# A nanobody interface with a heme-degrading domain-containing protein

The target is a heme-degrading domain-containing protein from the Rhizobium/Agrobacterium group.

Target sequence: MNHQDDLEIMAIQERILLFATFDEDVAWSIGSALRSRAKKSDLAIAAEIHVNGMSIFTTALPGSRPDNADWIRRKRNLVLRTYSSSYATQLRLDLAKTTLECRNGMSSSDFVAAGGCFPIRVSSAGVIGTLTVSGLTSRNDHNLAAEILCAHLGHNDVPRLADD

Starting nanobody, numbered sequentially along the chain: QVQLVESGGGLVQAEGSLRLSCLVSGDVRYIVWIGWYRQAPGKQREFVARIRYTGELDYADSVRGRFTISKDNSKKTLYLQMGSLQPEDTAVYYCRLKAANTYWGQGTQVTVSS

Computed backbone of the complex, before any changes:
């Protein structure tokens, strides 16, 4: 039940959080805001913005570990295959009581359905990249990514998962 | 400022019908769902029915087949058509809307006499 409501909220987020354009200056602005927000709350996270096959922003805050980079890679691989946030995919699999390997043939060595990766969607071009956070819970990684995108795009009326 | 205003409650005999309305005023964007809850005397508020943003309708088992939820987007109004009413349907009925925030109306009393 709660998974279904969360999926509907994330569907709205993914529909509304669109970019008109996206370049390295936009990535720097978003990445810098994410880093500042995470430092303010002492969050031990790593984050990446990946566009057109290349990481164009990366950060790792105190307390993050080398395996955070591997989590980022696997979350990114999933989102670039599905064009849905990694948390939405996690909740769909949970509702269907299955795994990526069983349902999608995706090896856990290269893919993971865990929250924190959000597609970067450009209105005229579709999904061109990802914003990925690793280091918190799946839900909190997703929420941080969504929060930063909402702030950058000036959307203060998009629903969030922590409400209710 | 968002407001939800219910109307259409009242006294009705068992097996009767009522139609509740909920007027949504103010600026609210990206509605996740809108629906009805009710609270009988001495009980917790309980879910009755809702319309999801996809258009899907959900009903509590206790009202399925007797109540119909609908909306008119041009009038910004949610409706609950209640049929085959029974004394156990007696409650204050509340409109509830989920968007970035969650909103409640003030409620409208429905009383079903035997």
């Amino acid at each position: 039940m709660n998974h279904q409501d969360d999926l509907e909220i994330m569907a709205i987020q993914e529909r509304i959080l669109l970019f008109a354009t996206f370049d390295e200056d936009v990535a720097w602005s978003i990445g810098s805001a994410l880093r500042s927000r995470a430092k303010k709350s002492d969050l031990a996270i790593a984050a990446e913005i990946h566009v057109n096959g290349m990481s164009i922003f990366t950060t790792a805050l105190p307390g993050s570990r080398p395996d955070n980079a591997d989590w980022i890679r696997r979350k990114r691989n999933l989102v670039l295959r599905t064009y849905s946030s990694s948390y939405a995919t996690q909740l769909r699999l949970d509702l269907a009581k299955t795994t990526l390997e069983c349902r999608n043939g995706m090896s856990s060595s290269d893919f993971v359905a865990a929250g924190g990766c959000f597609p970067i969607r450009v209105s005229s071009a579709g999904v061109i990249g990802t914003l990925t956070v690793s280091g918190l819970t799946s839900r909190n990684d997703h929420n941080l990514a969504a929060e930063i995108l909402c702030a950058h795009l000036g959307h203060n009326d998009v629903p969030r998962l922590a409400d209710d | 400022q968002v407001q939800l205003v219910e109307s259409g409650g009242g006294l009705v005999q068992a097996e009767g019908s009522l139609r509740l309305s909920c007027l949504v005023s103010g600026d609210v964007r990206y509605i996740v769902w809108i629906g009805w809850y009710r609270q009988a005397p001495g009980k917790q508020r309980e879910f009755v029915a809702r319309i999801r943003y996809t258009g899907e309708l959900d009903y509590a088992d206790s009202v399925r087949g007797r109540f119909t939820i609908s909306k008119d987007n041009s009038k910004k109004t949610l409706y609950l058509q209640m049929g085959s009413l029974q004394p156990e349907d007696t409650a204050v009925y509340y409109c509830r809307l989920k968007a970035a925030n969650t909103y409640w109306g003030q409620g409208t009393q429905v009383t079903v006499s035997s």

All structures and binding effects described here are model predictions, and none is an experimental finding.

## CDR1 and the neighboring loops

The first trial combines Y30D/Y53W/K98R/A99Y. Binder Y30 rests against target I12, I16, D157 and V158, and Y53 against target E8 and I12, while K98 and A99 only graze the surface. Predicted association is strongly disfavored relative to the starting design. The model cannot place this variant reliably. An aspartate facing nonpolar residues and another aspartate is a plausible liability, but the four changes cannot be separated.

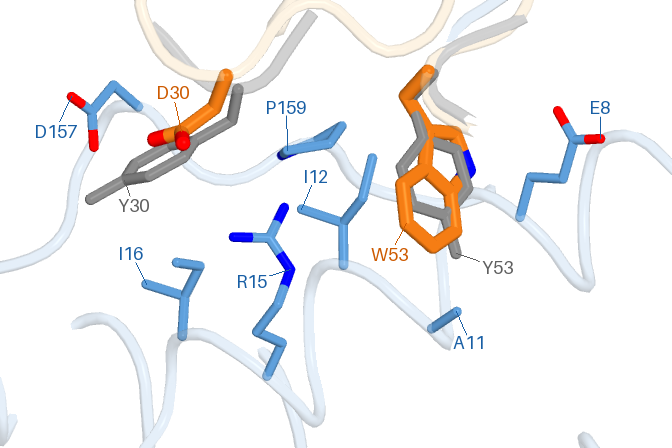
Y30D/Y53W overlaid on the earlier pose near target E8, I12, I16 and D157, with old side chains gray, new ones orange and target residues blue. These views use one predicted model apiece and draw its polar contacts as dashes; the text goes by what most predictions agree on, which may be fewer bonds.

V32F/A100K/T102S alters a valine lying among target I9, I12 and P159, an alanine touching target D157, and a threonine with no lasting contact. In terms of predicted binding, this is a large step backward. No dependable pose emerges. Phenylalanine may be too large for the valine's space, though it is not tested alone.

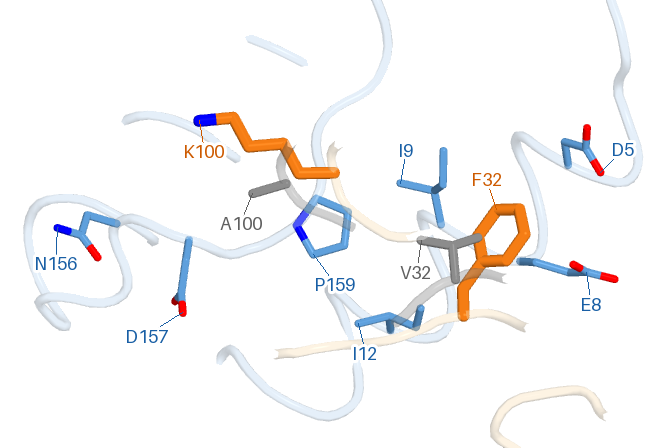
V32F/A100K near target I9, I12, D157 and P159.

Y30Q changes only the tyrosine that spans the target's helical I12 and I16 and its loop residues D157 and V158. If the binder takes on this substitution, its engagement will likely be severely impaired. Its placement becomes uncertain, suggesting that a flexible amide cannot replace the ring's broad nonpolar surface.

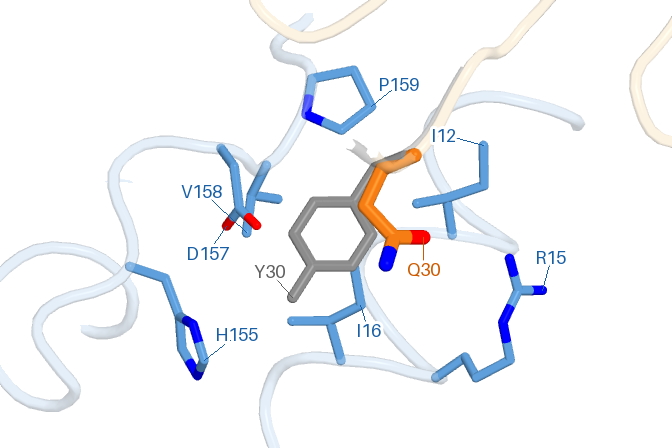
Y30Q beside target I12, I16, D157 and V158.

Y30K puts a positive charge at the same position, next to target D157. Per the model, binding moves sharply downward. Again no pose is trustworthy. Any attraction to the aspartate apparently fails to repay the cost of bringing a charge against isoleucine and valine.

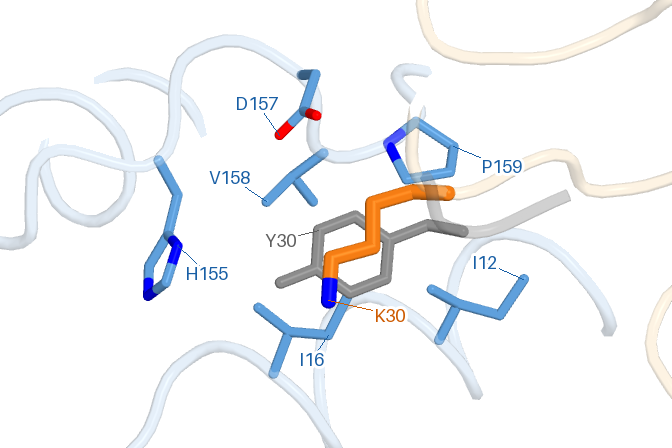
Y30K beside target I12, I16, D157 and V158.

## CDR2 and CDR3 at the charged edges

In E56K/A100R/T102E, the outgoing binder E56 lies near the like-charged target E8, A100 touches target D157, and T102 has no regular partner. Predicted association is favored over the starting design, and this variant becomes the best design so far.

Neither K56 nor E102 holds a steady contact, while R100 meets target D157 and R160, despite sharing the latter's charge. Binder Y53 leaves target E8 to hydrogen-bond with target R15, and binder T54 now touches E8. Relief of the repulsion between glutamates may contribute, but no substitution is isolated.

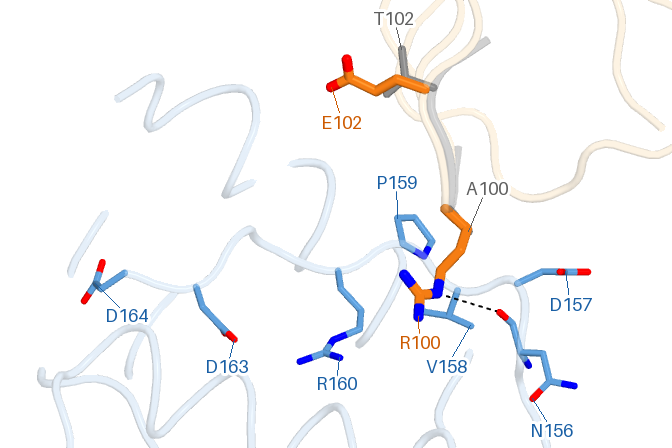
A100R/T102E near target D157, P159 and R160.

Y30L/R52L/Y53D follows. Binder Y30 now also reaches target P159, R52 forms salt bridges with target D5 and E8, and Y53 contacts target I12 and R15. In terms of predicted binding, the set is a step backward from the best design so far. L30 keeps most of the tyrosine's contacts but loses I12, and L52 touches only E8. D53 gains a salt bridge with R15 yet sits close to E8, so repulsion may offset that pairing.

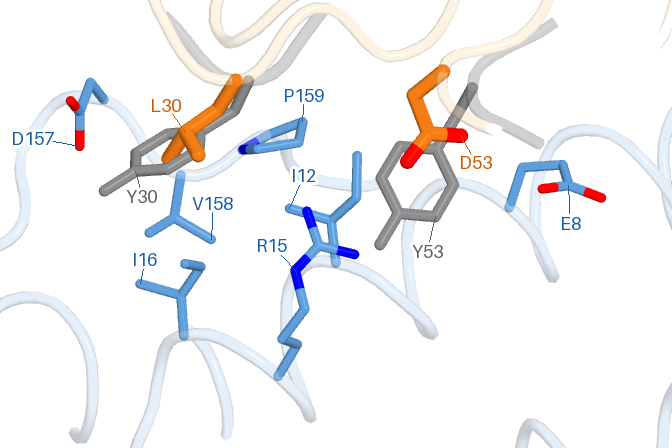
Y30L/Y53D near target E8, I12, R15 and I16.

R52G removes the side chain that touches target Q4 and forms salt bridges with target D5 and E8. If the binder takes on this substitution, its engagement will likely be enhanced, and the change is carried forward.

Glycine scarcely reaches E8, but the backbones of binder Y53 and T54 now hydrogen-bond to it, and Y53 gains contact with target A11. Binder R100 also loses touch with target R160. The long arginine may have kept CDR2 from settling against the helix. Exposed salt bridges compete with water and can be worth less than a closely fitting backbone.

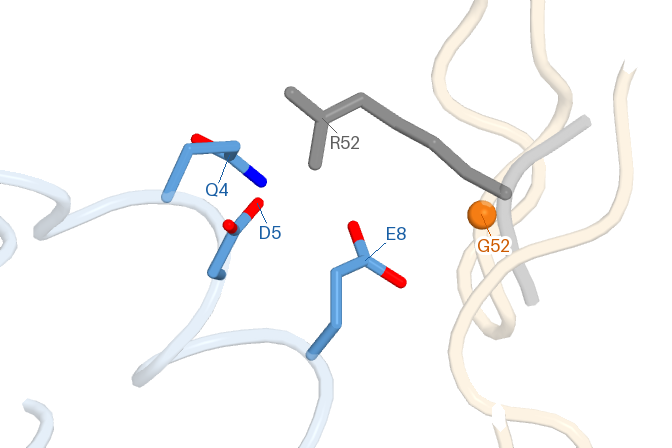
R52G near target Q4, D5 and E8.

## Along the target helix

Y30R/I31A/R50F/Y53F replaces the tyrosine spanning helix and loop, an isoleucine that brushes target I12, an arginine paired with target D5, and the tyrosine against target A11 and I12. Per the model, binding falls far below that of the best design so far. The pose is unresolved. Arginine at 30 may share lysine's difficulty, although the loss of the D5 partner could also matter.

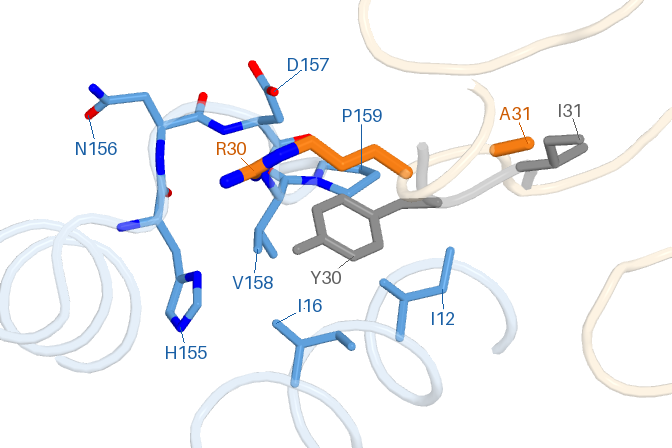
Y30R/I31A overlaid on the earlier pose near target I12, I16 and D157.

V32E exchanges the valine nestled among target I9, I12 and P159 for an acid. Predicted association is heavily disfavored relative to the best design so far. The model finds no convincing arrangement, probably because a carboxylate would have to shed water among side chains that offer it no hydrogen bonds.

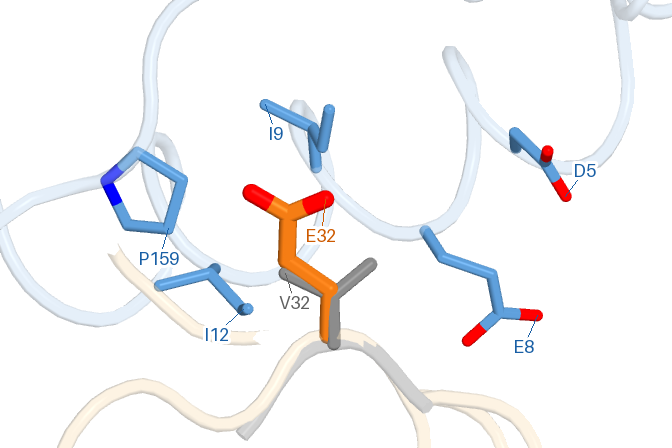
V32E overlaid on the earlier pose beside target I9, I12 and P159.

G52P/Y53W/T54S/R100I changes three consecutive CDR2 residues around target E8, with Y53 also touching target A11 and I12, plus an arginine that hydrogen-bonds to the backbone of target N156. In terms of predicted binding, this is an improvement, and all four substitutions are retained.

P52 rests against E8, W53 keeps the backbone hydrogen bond and the I12 contact, and S54 binds E8 through both backbone and side chain. I100 lies against target D157. Proline may stiffen the loop in a useful shape, but the gain belongs to the whole set.

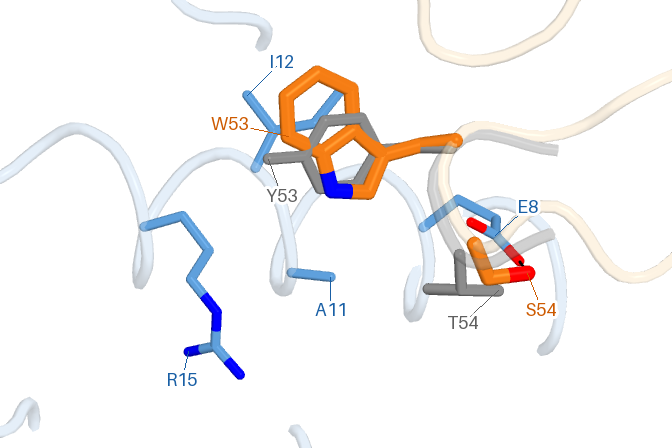
Y53W/T54S near target E8, A11, I12 and R15.

Y30L/W53Y/I100Y revisits the binder tyrosine between helix and loop, the tryptophan on target I12 and the isoleucine on target D157. If the binder takes on these substitutions, its engagement will likely be preserved, and the best design so far stays unchanged. L30 reaches all the tyrosine's partners, Y53 regains target A11 and R15, and Y100 still touches D157. In this combination at least, position 30 does not need an aromatic ring.

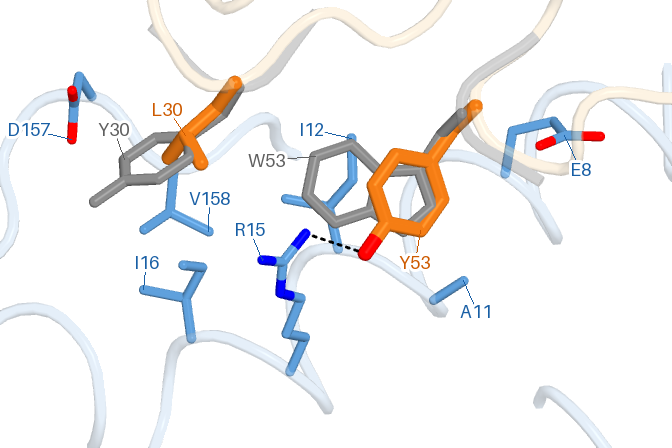
Y30L/W53Y near target I12, R15, I16 and V158.

V32W/R50H/W53H alters the valine against target I9, I12 and P159, the arginine paired with target D5, and the tryptophan on target I12. Per the model, binding drops steeply. No reliable pose remains. As with phenylalanine, a large ring at 32 may crowd the site, though either histidine could share responsibility.

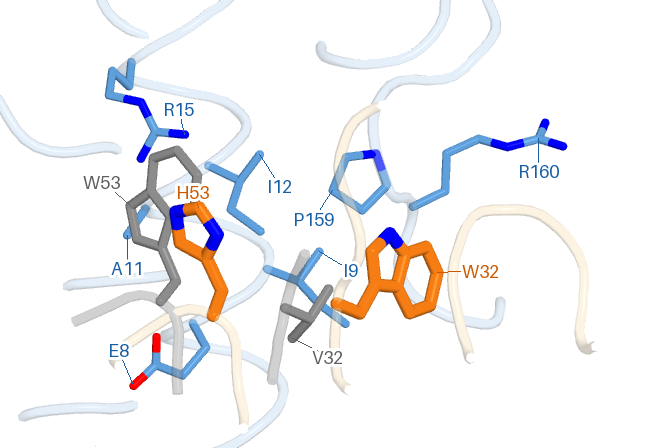
V32W/W53H near target E8, I9, I12 and P159.

## CDR1 and the target loop

I31T changes a binder residue that only skims target I12. Predicted association is disfavored relative to the best design so far. Threonine makes the same marginal contact, so the contacts do not explain the loss. Isoleucine may help support the shape of CDR1.

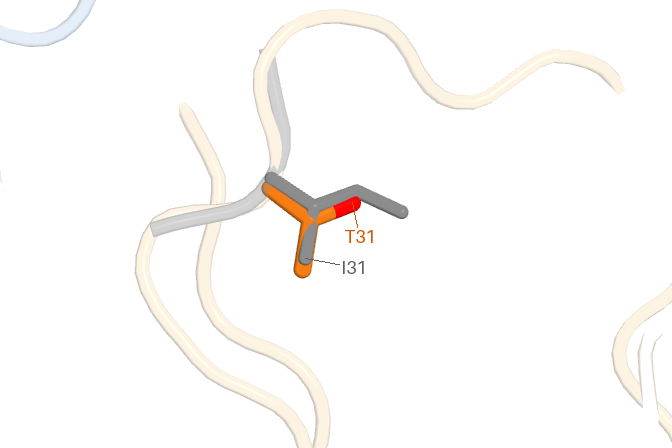
I31T, with no target residue close enough to be drawn.

Y30H/R50G/A99S replaces the tyrosine covering target I12, I16 and D157 through P159, the arginine paired with target D5, and an alanine grazing target P159. In terms of predicted binding, this is a major step backward. The binder has no well-defined placement. Histidine may be too polar for the patch, and glycine cannot form the salt bridge, but their effects are confounded.

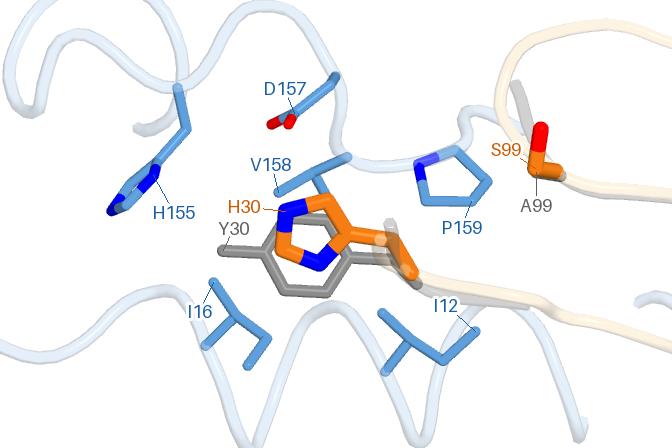
Y30H/A99S overlaid on the earlier pose near target I12, I16 and P159.

R29K/Y30W/W33N/W53V changes the arginine paired with target D157, the adjacent tyrosine, a tryptophan barely reaching target D5, and the tryptophan on target I12. If the binder takes on this set, its engagement will likely be greatly impaired.

K29 keeps the salt bridge, W30 loses target V158, and V53 touches target E8 and I12 without the backbone hydrogen bond. N33 gains a hydrogen bond to D5, and binder R96 a salt bridge to it. These new polar contacts apparently cannot make up for a poorer fit elsewhere.

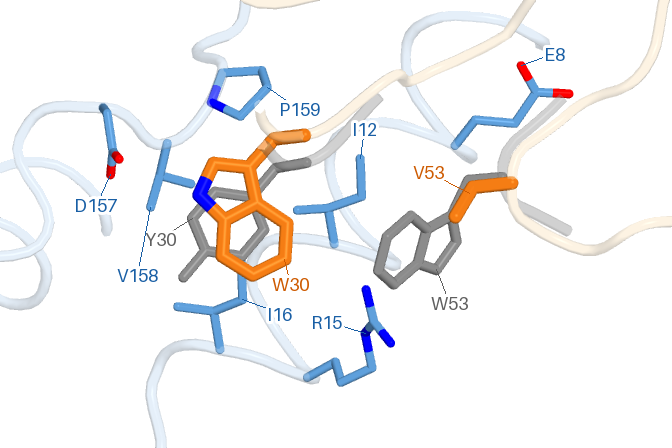
Y30W/W53V near target E8, I12, I16 and V158.

R29Y/I31F/S54Q replaces the binder's partner for target D157, the isoleucine near target I12, and the serine that hydrogen-bonds to target E8. Per the model, binding moves far downward. The pose becomes uncertain. Tyrosine cannot maintain the salt bridge, and the longer glutamine may disturb the fit around E8.

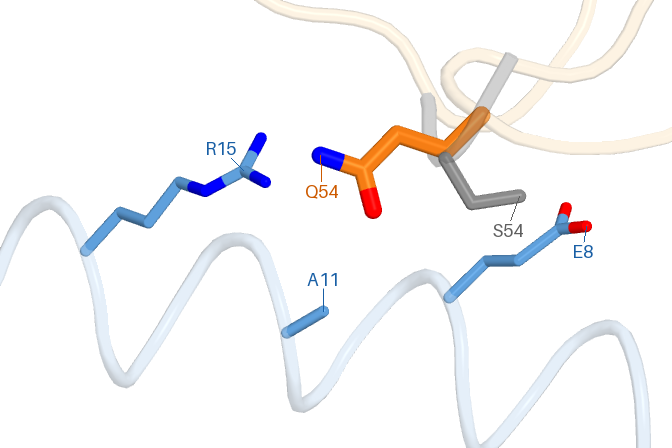
S54Q near target E8, A11 and R15.

R29L/I31F/A99G again removes the arginine paired with target D157, along with two residues that lightly touch target I12 and P159. Predicted association is strongly disfavored relative to the best design so far, and no credible pose is found. This trial and the preceding one both lose the charge at 29 and both carry I31F, so either change could be responsible.

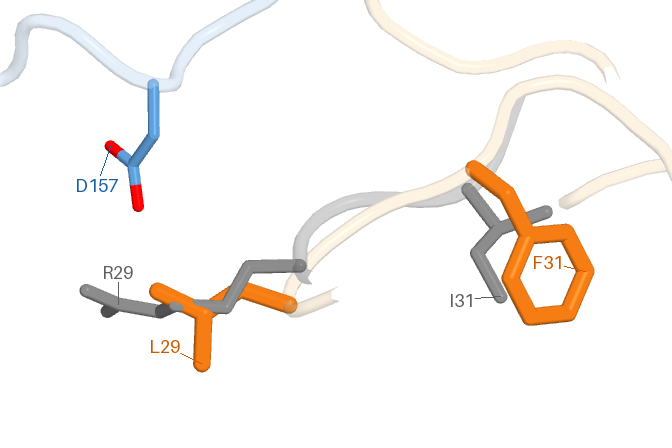
R29L/I31F near target D157.

## The assembled interface

The best design overall carries R52P/Y53W/T54S/E56K/A100I/T102E. It is predicted to bind far better than the starting nanobody, with a confidently modelled interface.

Final sequence: QVQLVESGGGLVQAEGSLRLSCLVSGDVRYIVWIGWYRQAPGKQREFVARIPWSGKLDYADSVRGRFTISKDNSKKTLYLQMGSLQPEDTAVYYCRLKAINEYWGQGTQVTVSS

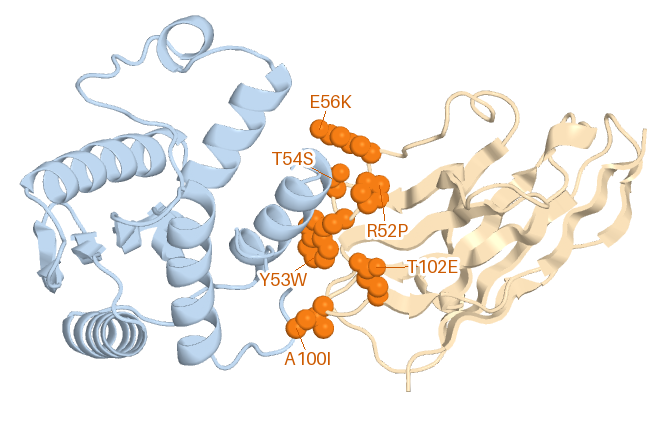
The final complex, with the target pale blue, the binder pale orange and side chains that differ from the start as orange spheres.

The predictions favor a nonpolar center over target I9, I12, I16, V158 and P159. Binder position 30 suits tyrosine, or leucine in one combination, and position 32 suits the compact valine. Polar or charged residues at 30 and an acid at 32 are best avoided, as probably are large rings at 32. Isoleucine is preferred at 31 despite its slight contact.

At target E8, the predictions favor glycine or proline over arginine at binder position 52, with backbone hydrogen bonds from 53 and 54. Tryptophan or tyrosine at 53 covers target I12, and serine or threonine at 54 adds a side-chain hydrogen bond. Avoiding acids at 53 and 56 seems prudent, while position 100 accepts varied side chains. Binder R29 and R50 pair with target D157 and D5 at the edges, and both appear worth keeping, although neither is tested alone.